# Mutations in an antibody Fv modelled against a helix-turn-helix regulator

The binder covered a largely nonpolar surface of short helices and loops, bordered by an acidic C-terminal tail. This surface belonged to a helix-turn-helix transcriptional regulator from Actinomycetes, of which the sequence may represent one domain. All structures and binding effects described here were computed, and none was measured.

Target sequence: MPVSPDLSAPTVDLHTAADVLGIGRSTAYKLASAGDFPAKVIRAGRRYRVVSADLRRLISVDDAA

Starting Fv: VH: EVKLQQSGAELVKPGASVKLSCTASGFTDTNKLMHWVKQRPGQGLEWIGRIDLESGETKYDPKFQGKATITVDMYSNIAYLRLTSLTSEDTAVYYCGRRYNVPILILWGAGTTVTVSS VL: DIELTQSPSSVPVTLGESVSISCRSSTSLLHSNGLNYLYWFLQRPGQSPQLLIYYAYLQLSGVSDRFSGSGSGTDFTLRISRVEAGDFGVYYCLQLYSSPYTFGSGTKLEIK

Computed backbone of the complex, before any changes:
């Protein structure tokens, strides 16, 4: 897969965030609704938006040390 | 169709050296780190070290310093694990593993069995 | 080096039962970014390890929702609900908090 998700926008939808994290979409909705999502979630109307900077941090992890 | 293909089983004598390979194909992810892990028969997993496939930079568990050397052929996208001064303690299955950042997951090769027998 | 202590070392289980597996770290795995760098794997006999849970609680797509992870800091738990035949093997925790990376000693899940 040559395509990386576009995380240049300030937020992405929850489906995109789930795909980036490699978790199921139903799992992502459960985590977001419970306040347990690993990246900051903002509700915009009836939809969840995920802060792209947090996602970039999660996927661009230097090994902790 | 992302794949880590490891070289075949090795039967070697004590005191010899062996060089194992792990070929990465189909990877488009930004994470370039390839890890090596040892598992002795009936035992748990031990991290040996890792290499950046792009830069050649390595990091090792100090326990494997002097025993293991990890290298890379950047053109062929092959990582190598060289083990020296082999003893019965080196009899194990050796896995390569690679972490993806997008999606986050860890892939493992099938493992290469090294048997050190006199 | 960070030591990971798993318990129990083995557990016989009847199909359909639920089981919990513990992993205790000698130092906190909670990073200032709010994530625990703790991972759970299953290794079935003769197979490579398979990642189940990362960052202590994030269940990978394709992994059954019968697997759940919890805990923070030094104490972590993997729970397996309604154990099925495919769940038998050895479970390992792994820390990626600090090099050298270390695995727990393993918990063998076996049929009762």
């Amino acid at each position: 897969m040559p395509v990386s998700p576009d995380l240049s926008a300030p937020t992405v939808d929850l489906h995109t965030a789930a795909d980036v994290l490699g978790i199921g979409r139903s799992t992502a909705y459960k985590l977001a609704s419970a306040g347990d999502f690993p990246a900051k979630v903002i509700r915009a109307g009836r939809r969840y938006r995920v802060v792209s900077a947090d996602l970039r941090r999660l996927i661009s992890v230097d090994d902790a040390a | 169709e992302v794949k880590l293909q490891q070289s075949g089983a090795e039967l070697v004598k004590p005191g010899a050296s062996v060089k194992l390979s792990c070929t990465a194909s189909g990877f488009t992810d930004t994470n370039k780190l390839m890890h090596w892990v040892k598992q002795r028969p009936g035992q748990g997993l031990e991290w040996i070290g890792r290499i950046d496939l792009e830069s050649g930079e390595t990091k090792y568990d100090p326990k494997f310093q002097g025993k293991a050397t990890i290298t890379v052929d950047m053109y062929s996208n092959i990582a190598y694990l060289r083990l020296t001064s082999l003893t019965s303690e080196d009899t194990a299955v050796y896995y390569c593993g690679r972490r993806y950042n997008v999606p986050i997951l860890i892939l493992w090769g099938a493992g290469t069995t090294v048997t050190v027998s006199s | 080096d960070i030591e990971l202590t798993q318990s129990p070392s083995s557990v016989p289980v009847t199909l359909g039962e639920s089981v919990s597996i513990s992993c205790r770290s000698s130092t906190s795995l909670l990073h200032s970014n709010g994530l625990n760098y703790l991972y759970w794997f299953l290794q079935r006999p003769g197979q490579s390890p398979q990642l189940l849970i990362y960052y202590a609680y994030l269940q990978l797509s394709g992994v059954s929702d019968r697997f759940s992870g919890s805990g923070s800091g030094t104490d972590f738990t993997l729970r397996i609900s309604r154990v099925e035949a495919g769940d038998f093997g050895v479970y390992y925790c792994l820390q990626l908090y600090s090099s050298p990376y270390t695995f727990g000693s393993g918990t063998k899940l076996e049929i009762k």

Residues were numbered sequentially along each chain. In the starting model, VH touched target P2, P5 and I59. VL lay across target L21 to I23, L31, D36 and P38, and extended over L58, V61, D63 and A64. Each round was compared with the parent, the best design up to that point.

## Round 1: VH I106Y + VL Y97L

Mutating VH I106Y + VL Y97L enhanced predicted binding. In CDR-H3, VH I106 had made no consistent contact, whereas the longer tyrosine packed against target P2. In CDR-L3, VL Y97 had rested on target A64, and the leucine only grazed A64 and A65. VH R99 also gained a hydrogen bond to the backbone of target L58.

Aromatic rings pack well against proline, which may have contributed, but neither mutation was tested alone. Both were carried forward in the new parent.

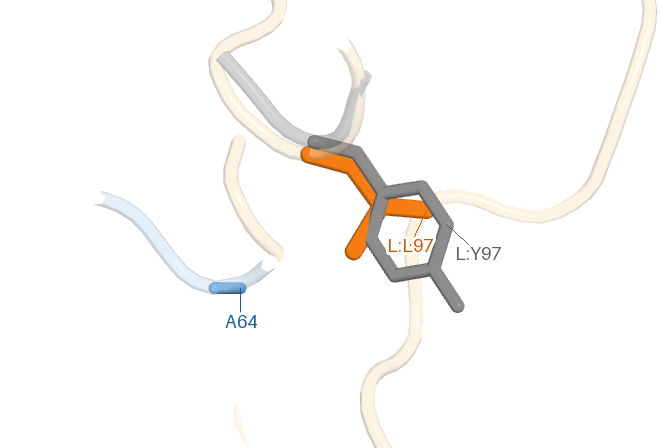
VL Y97L is shown near target A64, with the old side chain in gray, the new one in orange and target residues in blue. Here and below, any dashes link polar atoms that lie close in one sampled model; some don't hold up in repeat predictions, and the text doesn't count them.

## Round 2: VH L33A + VH P103E

VH L33A + VH P103E rendered the binder far less sticky toward the target in the prediction. In the parent, VH L33 in CDR-H1 lay against target D62, and VH P103 in CDR-H3 against target L21. The variant could not be placed on the target with confidence, so its contacts were unknown. Glutamate would put a charge beside a nonpolar leucine and remove proline's restraint on the loop, although this round could not separate the two mutations. The parent was kept.

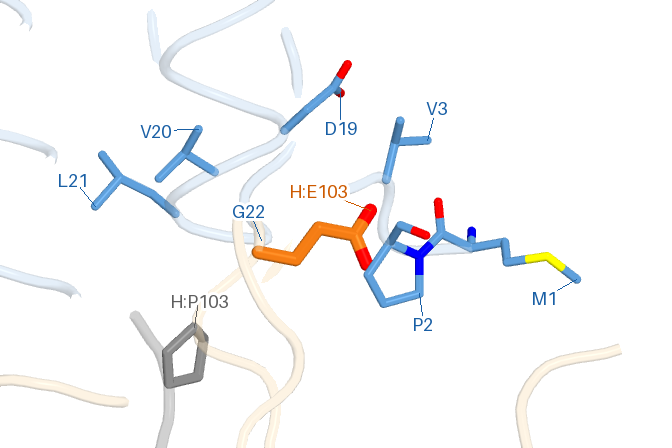
VH P103E is shown with the variant laid onto the parent's pose, near target M1 to V3 and D19 to G22.

## Round 3: VL L35N

For VL L35N, the computed verdict was a loss. The CDR-L1 leucine had lightly touched target P38 and L58, and asparagine brushed the same residues plus R57. Elsewhere, VH R99 and VH Y106 gained contacts with target D62, and VL Y55 bonded to the backbone of target L58. These gains left the loss unexplained, though a polar amide may have been poorly suited to a site between two nonpolar side chains. The mutation was dropped.

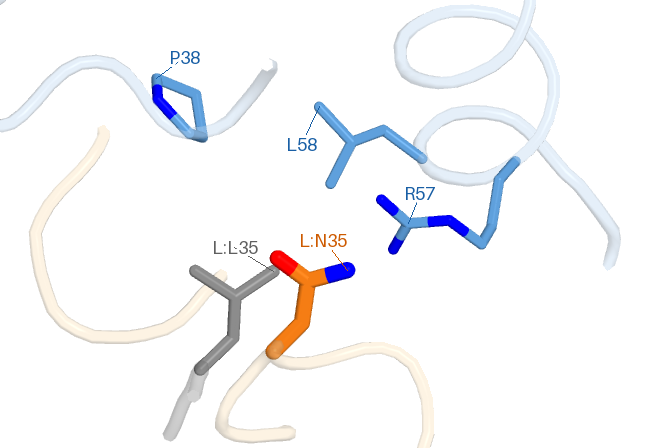
VL L35N is shown with target P38, R57 and L58.

## Round 4: VL Y57R

After VL Y57R, the binder was predicted to hold the target more loosely than the parent did. The CDR-L2 tyrosine had packed against target L31 and hydrogen-bonded to the backbone of D36. Arginine gave up both interactions, instead lying against D36 and forming a salt bridge with it. Water competes strongly for surface charges, so the ion pair probably could not replace a ring that supplied both nonpolar packing and a backbone bond. Tyrosine was retained.

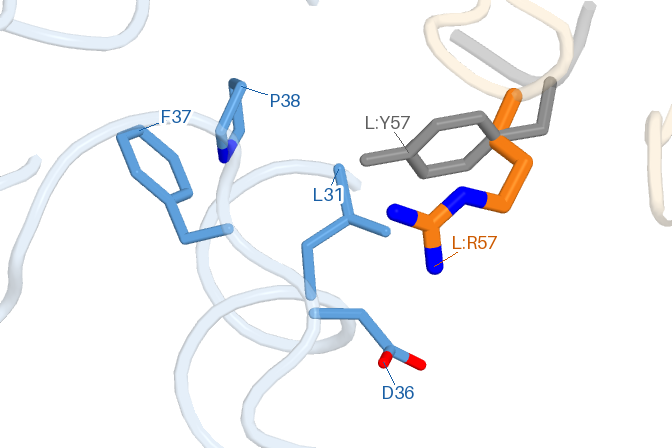
VL Y57R is shown with target L31, D36, F37 and P38.

## Round 5: VL L60F

The VL L60F variant, built from the parent, was predicted to be a much weaker binder. VL L60 in CDR-L2 had sat against target G22, and with phenylalanine no reliable pose emerged. Glycine lets a partner approach the backbone closely, and a larger, rigid ring may not have fitted that spacing. The parent stood.

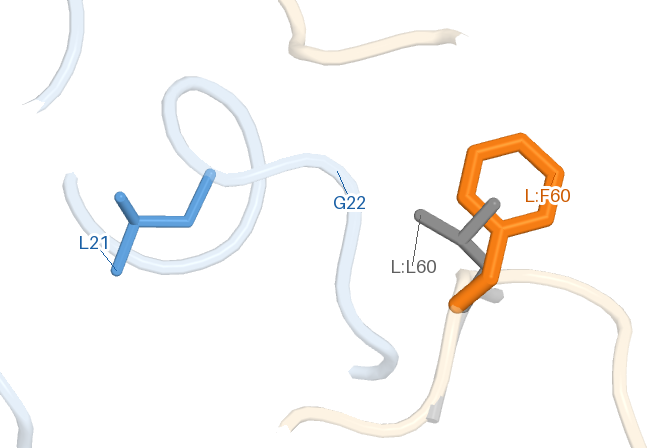
VL L60F is shown with target L21 and G22.

## Round 6: VH P103M

The VH P103M mutation diminished modelled binding. Proline had packed against target L21, but methionine kept no stable contact. Nonpolar character alone was therefore insufficient. Together with round 2, this suggested that the compact ring, or its hold on the shape of CDR-H3, mattered. Proline was kept.

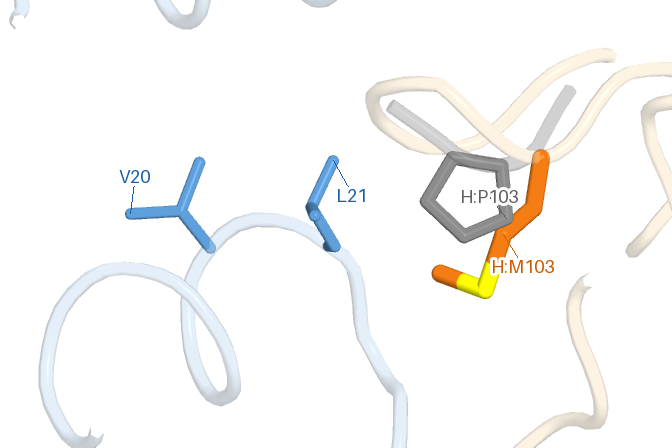
VH P103M is shown with target V20 and L21.

## Round 7: VL Y54R

VL Y54R left the binder far less sticky toward the target, as computed. Although a framework residue, VL Y54 had both packed against target L21 and hydrogen-bonded to its backbone. The arginine variant gave no trustworthy pose. Arginine can donate hydrogen bonds, but a flexible, charged side chain was probably a poor substitute for a ring lying on leucine. The mutation was discarded.

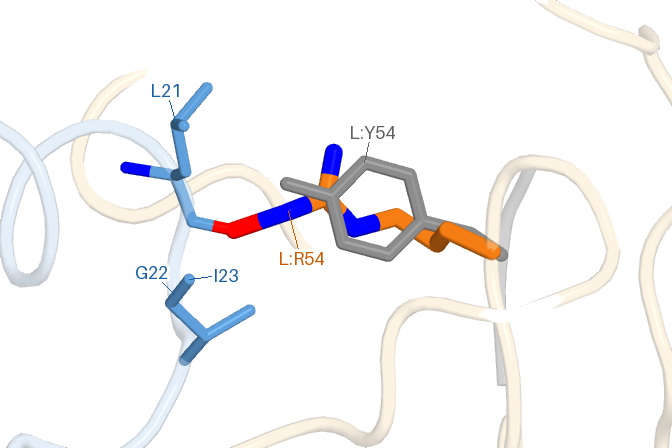
VL Y54R is shown with target L21, G22 and I23.

## Round 8: VH R50D + VL L96R

VH R50D + VL L96R was judged a loss in predicted binding. VH R50 in CDR-H2 had been in marginal contact with target D62, and aspartate made no lasting contact. VL L96 in CDR-L3 had skimmed target D63 and A64, whereas arginine formed a salt bridge with D62. VH V102 also gained packing against target P5.

Placing an aspartate near the acidic tail may have offset the new bridge, or arginine may have fitted poorly in place of leucine. Their effects were not separated, and neither was carried forward.

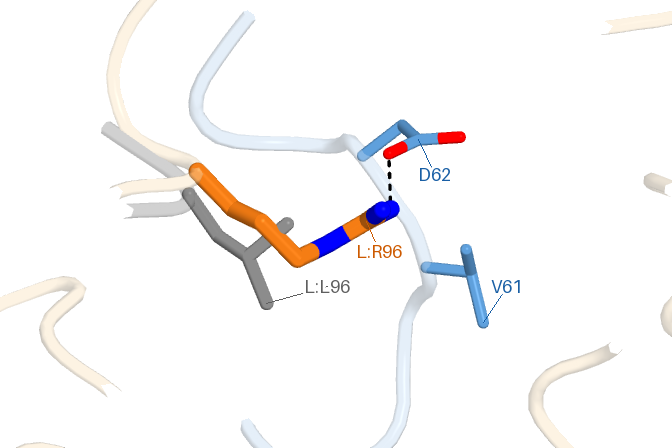
VL L96R is shown with target V61 and D62.

## Round 9: VL L35W

With VL L35W, the modelled hold on the target was much looser than the parent's. Leucine had only brushed target P38 and L58, while tryptophan packed against F37 and P38 and no longer touched L58. The closer packing did not account for so large a loss, although the bulky indole may have strained the surrounding fit. With asparagine also unfavorable, the site appeared to prefer a medium-sized nonpolar residue. Leucine remained.

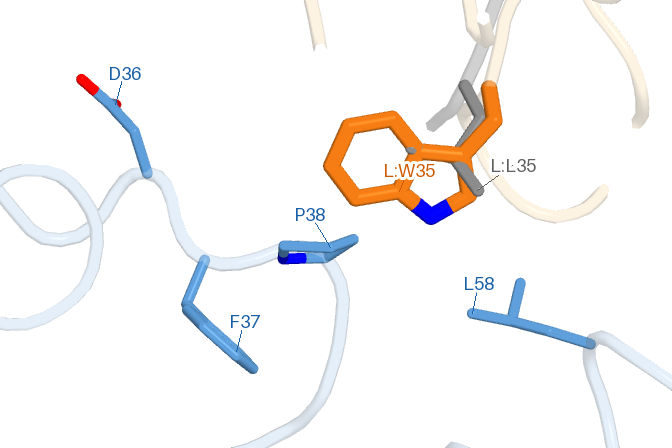
VL L35W is shown with target D36, F37, P38 and L58.

## Round 10: VH Y100K + VL L60V

The VH Y100K + VL L60V variant was the weaker binder in the computed comparison with the parent. VH Y100 in CDR-H3 had packed against target P2 and V3 and hydrogen-bonded to the backbone of P2 and S4. Lysine maintained none of this. At VL position 60, the shorter valine only grazed target G22 and I23, where leucine had packed against G22. The bond from VH R99 to the backbone of target L58 also disappeared.

Both mutations thinned the interface, so either could have caused the decline. The parent was unchanged.

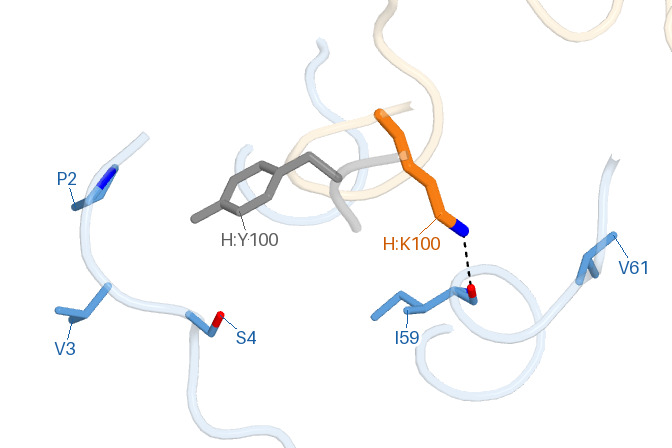
VH Y100K is shown with target P2, V3, S4, I59 and V61.

## Round 11: VH R50I + VH Y106D

Mutating VH R50I + VH Y106D diminished predicted binding. Isoleucine exchanged the arginine's faint contact with target D62 for an equally faint one with A64, and aspartate lost the tyrosine's packing against target P2. The pose shifted: VH V102 met target G22, VL Y55 and VL Y101 bonded to the backbone of target L58 and A65 respectively, and VH R99 lost its bond to L58.

Both mutations made the binder more negative, which may have been unfavorable near the acidic tail, but the shift obscured any single cause. Neither was kept.

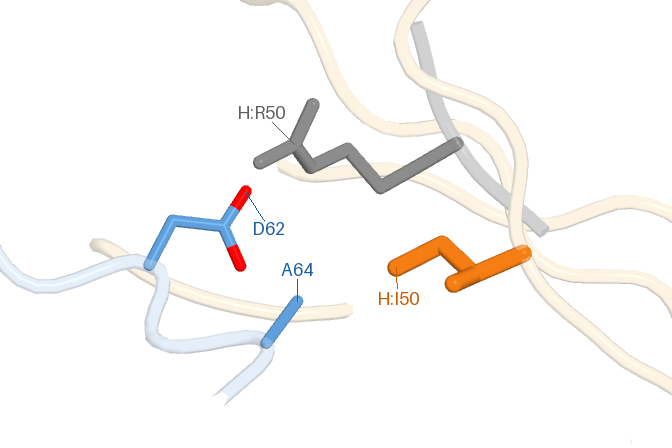
VH R50I is shown with target D62 and A64.

## Round 12: VL L58I

In the model, VL L58I made the binder far less sticky toward the target. Both leucine and isoleucine at this CDR-L2 position packed against target P38. The variant even gained contacts, from VH R99 to target D62, VH V102 to target P5 and VL Y55 to the backbone of target L58. The contacts thus did not explain the result. Isoleucine branches closer to the backbone and may have disturbed the loop. Leucine was retained.

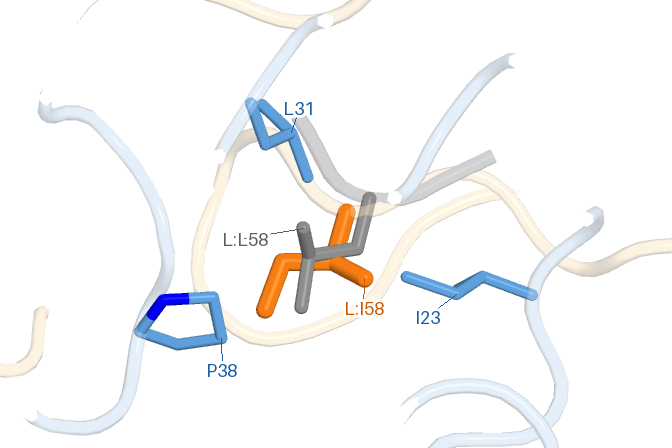
VL L58I is shown with target I23, L31 and P38.

## Round 13: VH L33A

For VH L33A alone, the predicted verdict was a gain. Leucine had pressed against target D62, while alanine made no persistent contact, and VH T28 gained a hydrogen bond from its backbone to target S4. Removing a nonpolar group from beside a carboxylate may have left D62 more accessible to water or a charged partner.

Because the parent was the same as in round 2, this result pointed to VH P103E, alone or in combination, as the source of that earlier loss. The VH L33A variant became the new parent.

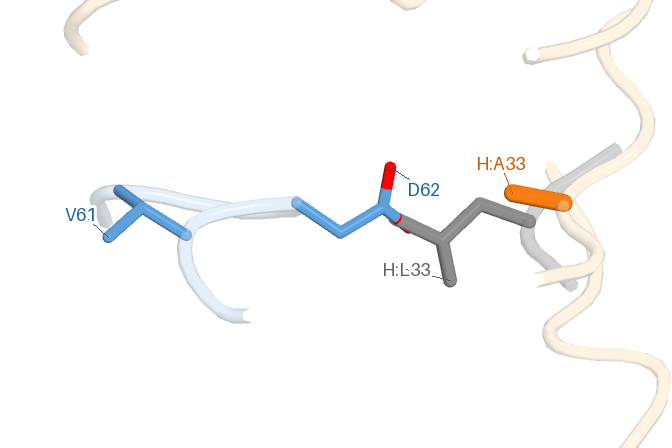
VH L33A is shown with target V61 and D62.

## Round 14: VH R99K

After VH R99K, the binder was expected to grip the target far more loosely than the parent did. The CDR-H3 arginine had hydrogen-bonded to the backbone of target L58 and I59 and packed against I59. Lysine bonded to the backbone of V61 instead. The contacts of VH T28 with target S4 and VH N101 with target V20 were lost, while VH V102 gained target I59, and VL H31 and VL Y37 gained target A64.

Since charge was conserved, geometry was the likely cause: arginine's broad guanidinium group can bridge neighboring carbonyls at a helix end more readily than lysine's amine. Arginine was kept.

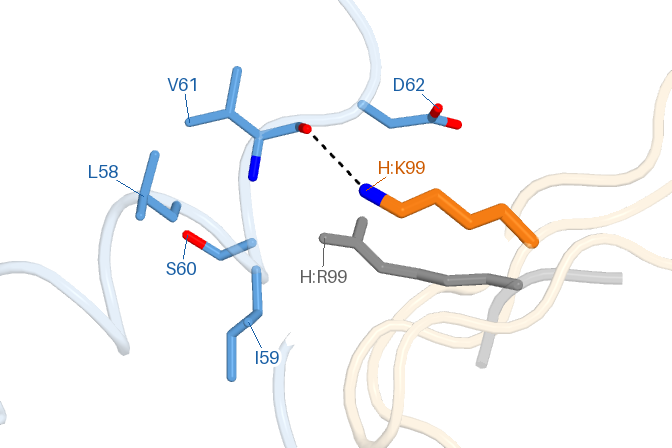
VH R99K is shown with target L58 to D62.

## Round 15: VH N101F

The VH N101F variant was predicted to be neither appreciably stronger nor weaker than the parent. Phenylalanine preserved the CDR-H3 asparagine's packing against target P5 and V20 and added I59, but the bond between VH T28 and target S4 was lost. These changes may have cancelled out. The mutation was not adopted.

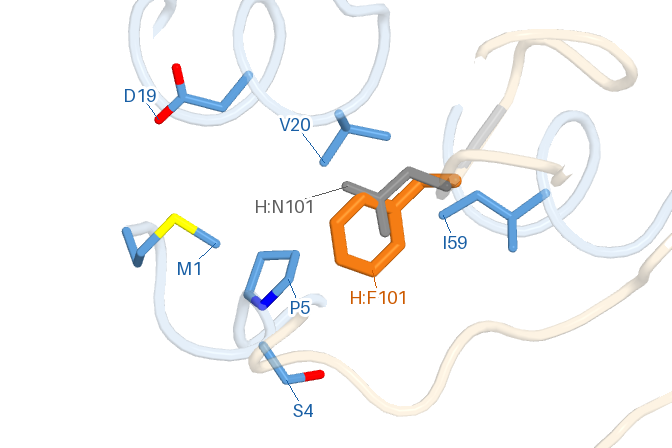
VH N101F is shown with target M1, S4, P5, D19, V20 and I59.

## The resulting design

The best design came from round 13 and carried VH L33A + VH I106Y + VL Y97L. Its predicted binding was far better than that of the starting Fv, and its interface was modelled with moderate confidence.

Final Fv: VH: EVKLQQSGAELVKPGASVKLSCTASGFTDTNKAMHWVKQRPGQGLEWIGRIDLESGETKYDPKFQGKATITVDMYSNIAYLRLTSLTSEDTAVYYCGRRYNVPILYLWGAGTTVTVSS VL: DIELTQSPSSVPVTLGESVSISCRSSTSLLHSNGLNYLYWFLQRPGQSPQLLIYYAYLQLSGVSDRFSGSGSGTDFTLRISRVEAGDFGVYYCLQLLSSPYTFGSGTKLEIK

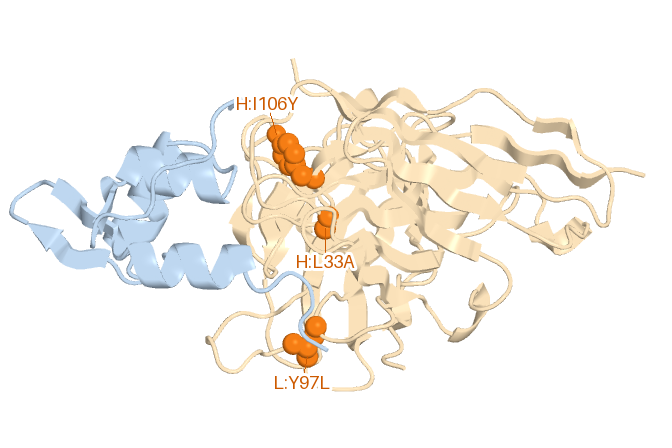
The whole final complex is shown with the target in pale blue, the binder in pale orange and the side chains that differ from the start as orange spheres.

## What the predictions favored against this target

The predictions favored side chains that combined nonpolar packing with hydrogen bonds to the target backbone: VL Y54 at target L21, VL Y57 at L31 and D36, and VH R99 at L58 and I59. VH Y100 did the same at the target's N-terminus, although it was changed only as part of a pair. Backbone-to-backbone bonds from VH V102 to target V20 and VL S61 to target G22 also supported the final model but were not tested.

Nonpolar sites appeared selective for shape. Leucine was preferred at VL positions 35 and 58, both beside target P38, and at VL position 60 over target G22. Proline was preferred at VH position 103, while VH position 101 accepted either asparagine or phenylalanine. Near the acidic tail, the favored arrangement had a small residue at VH position 33 and arginine at VH position 50, which formed a salt bridge with target D62 in the final model. VH Y106 and VL L97 were supported only jointly.

The predictions argued against replacing interface tyrosines with charged residues, enlarging the leucines to aromatic rings, or treating arginine-to-lysine and leucine-to-isoleucine changes as harmless. A new salt bridge or additional contacts did not by themselves signal better predicted binding.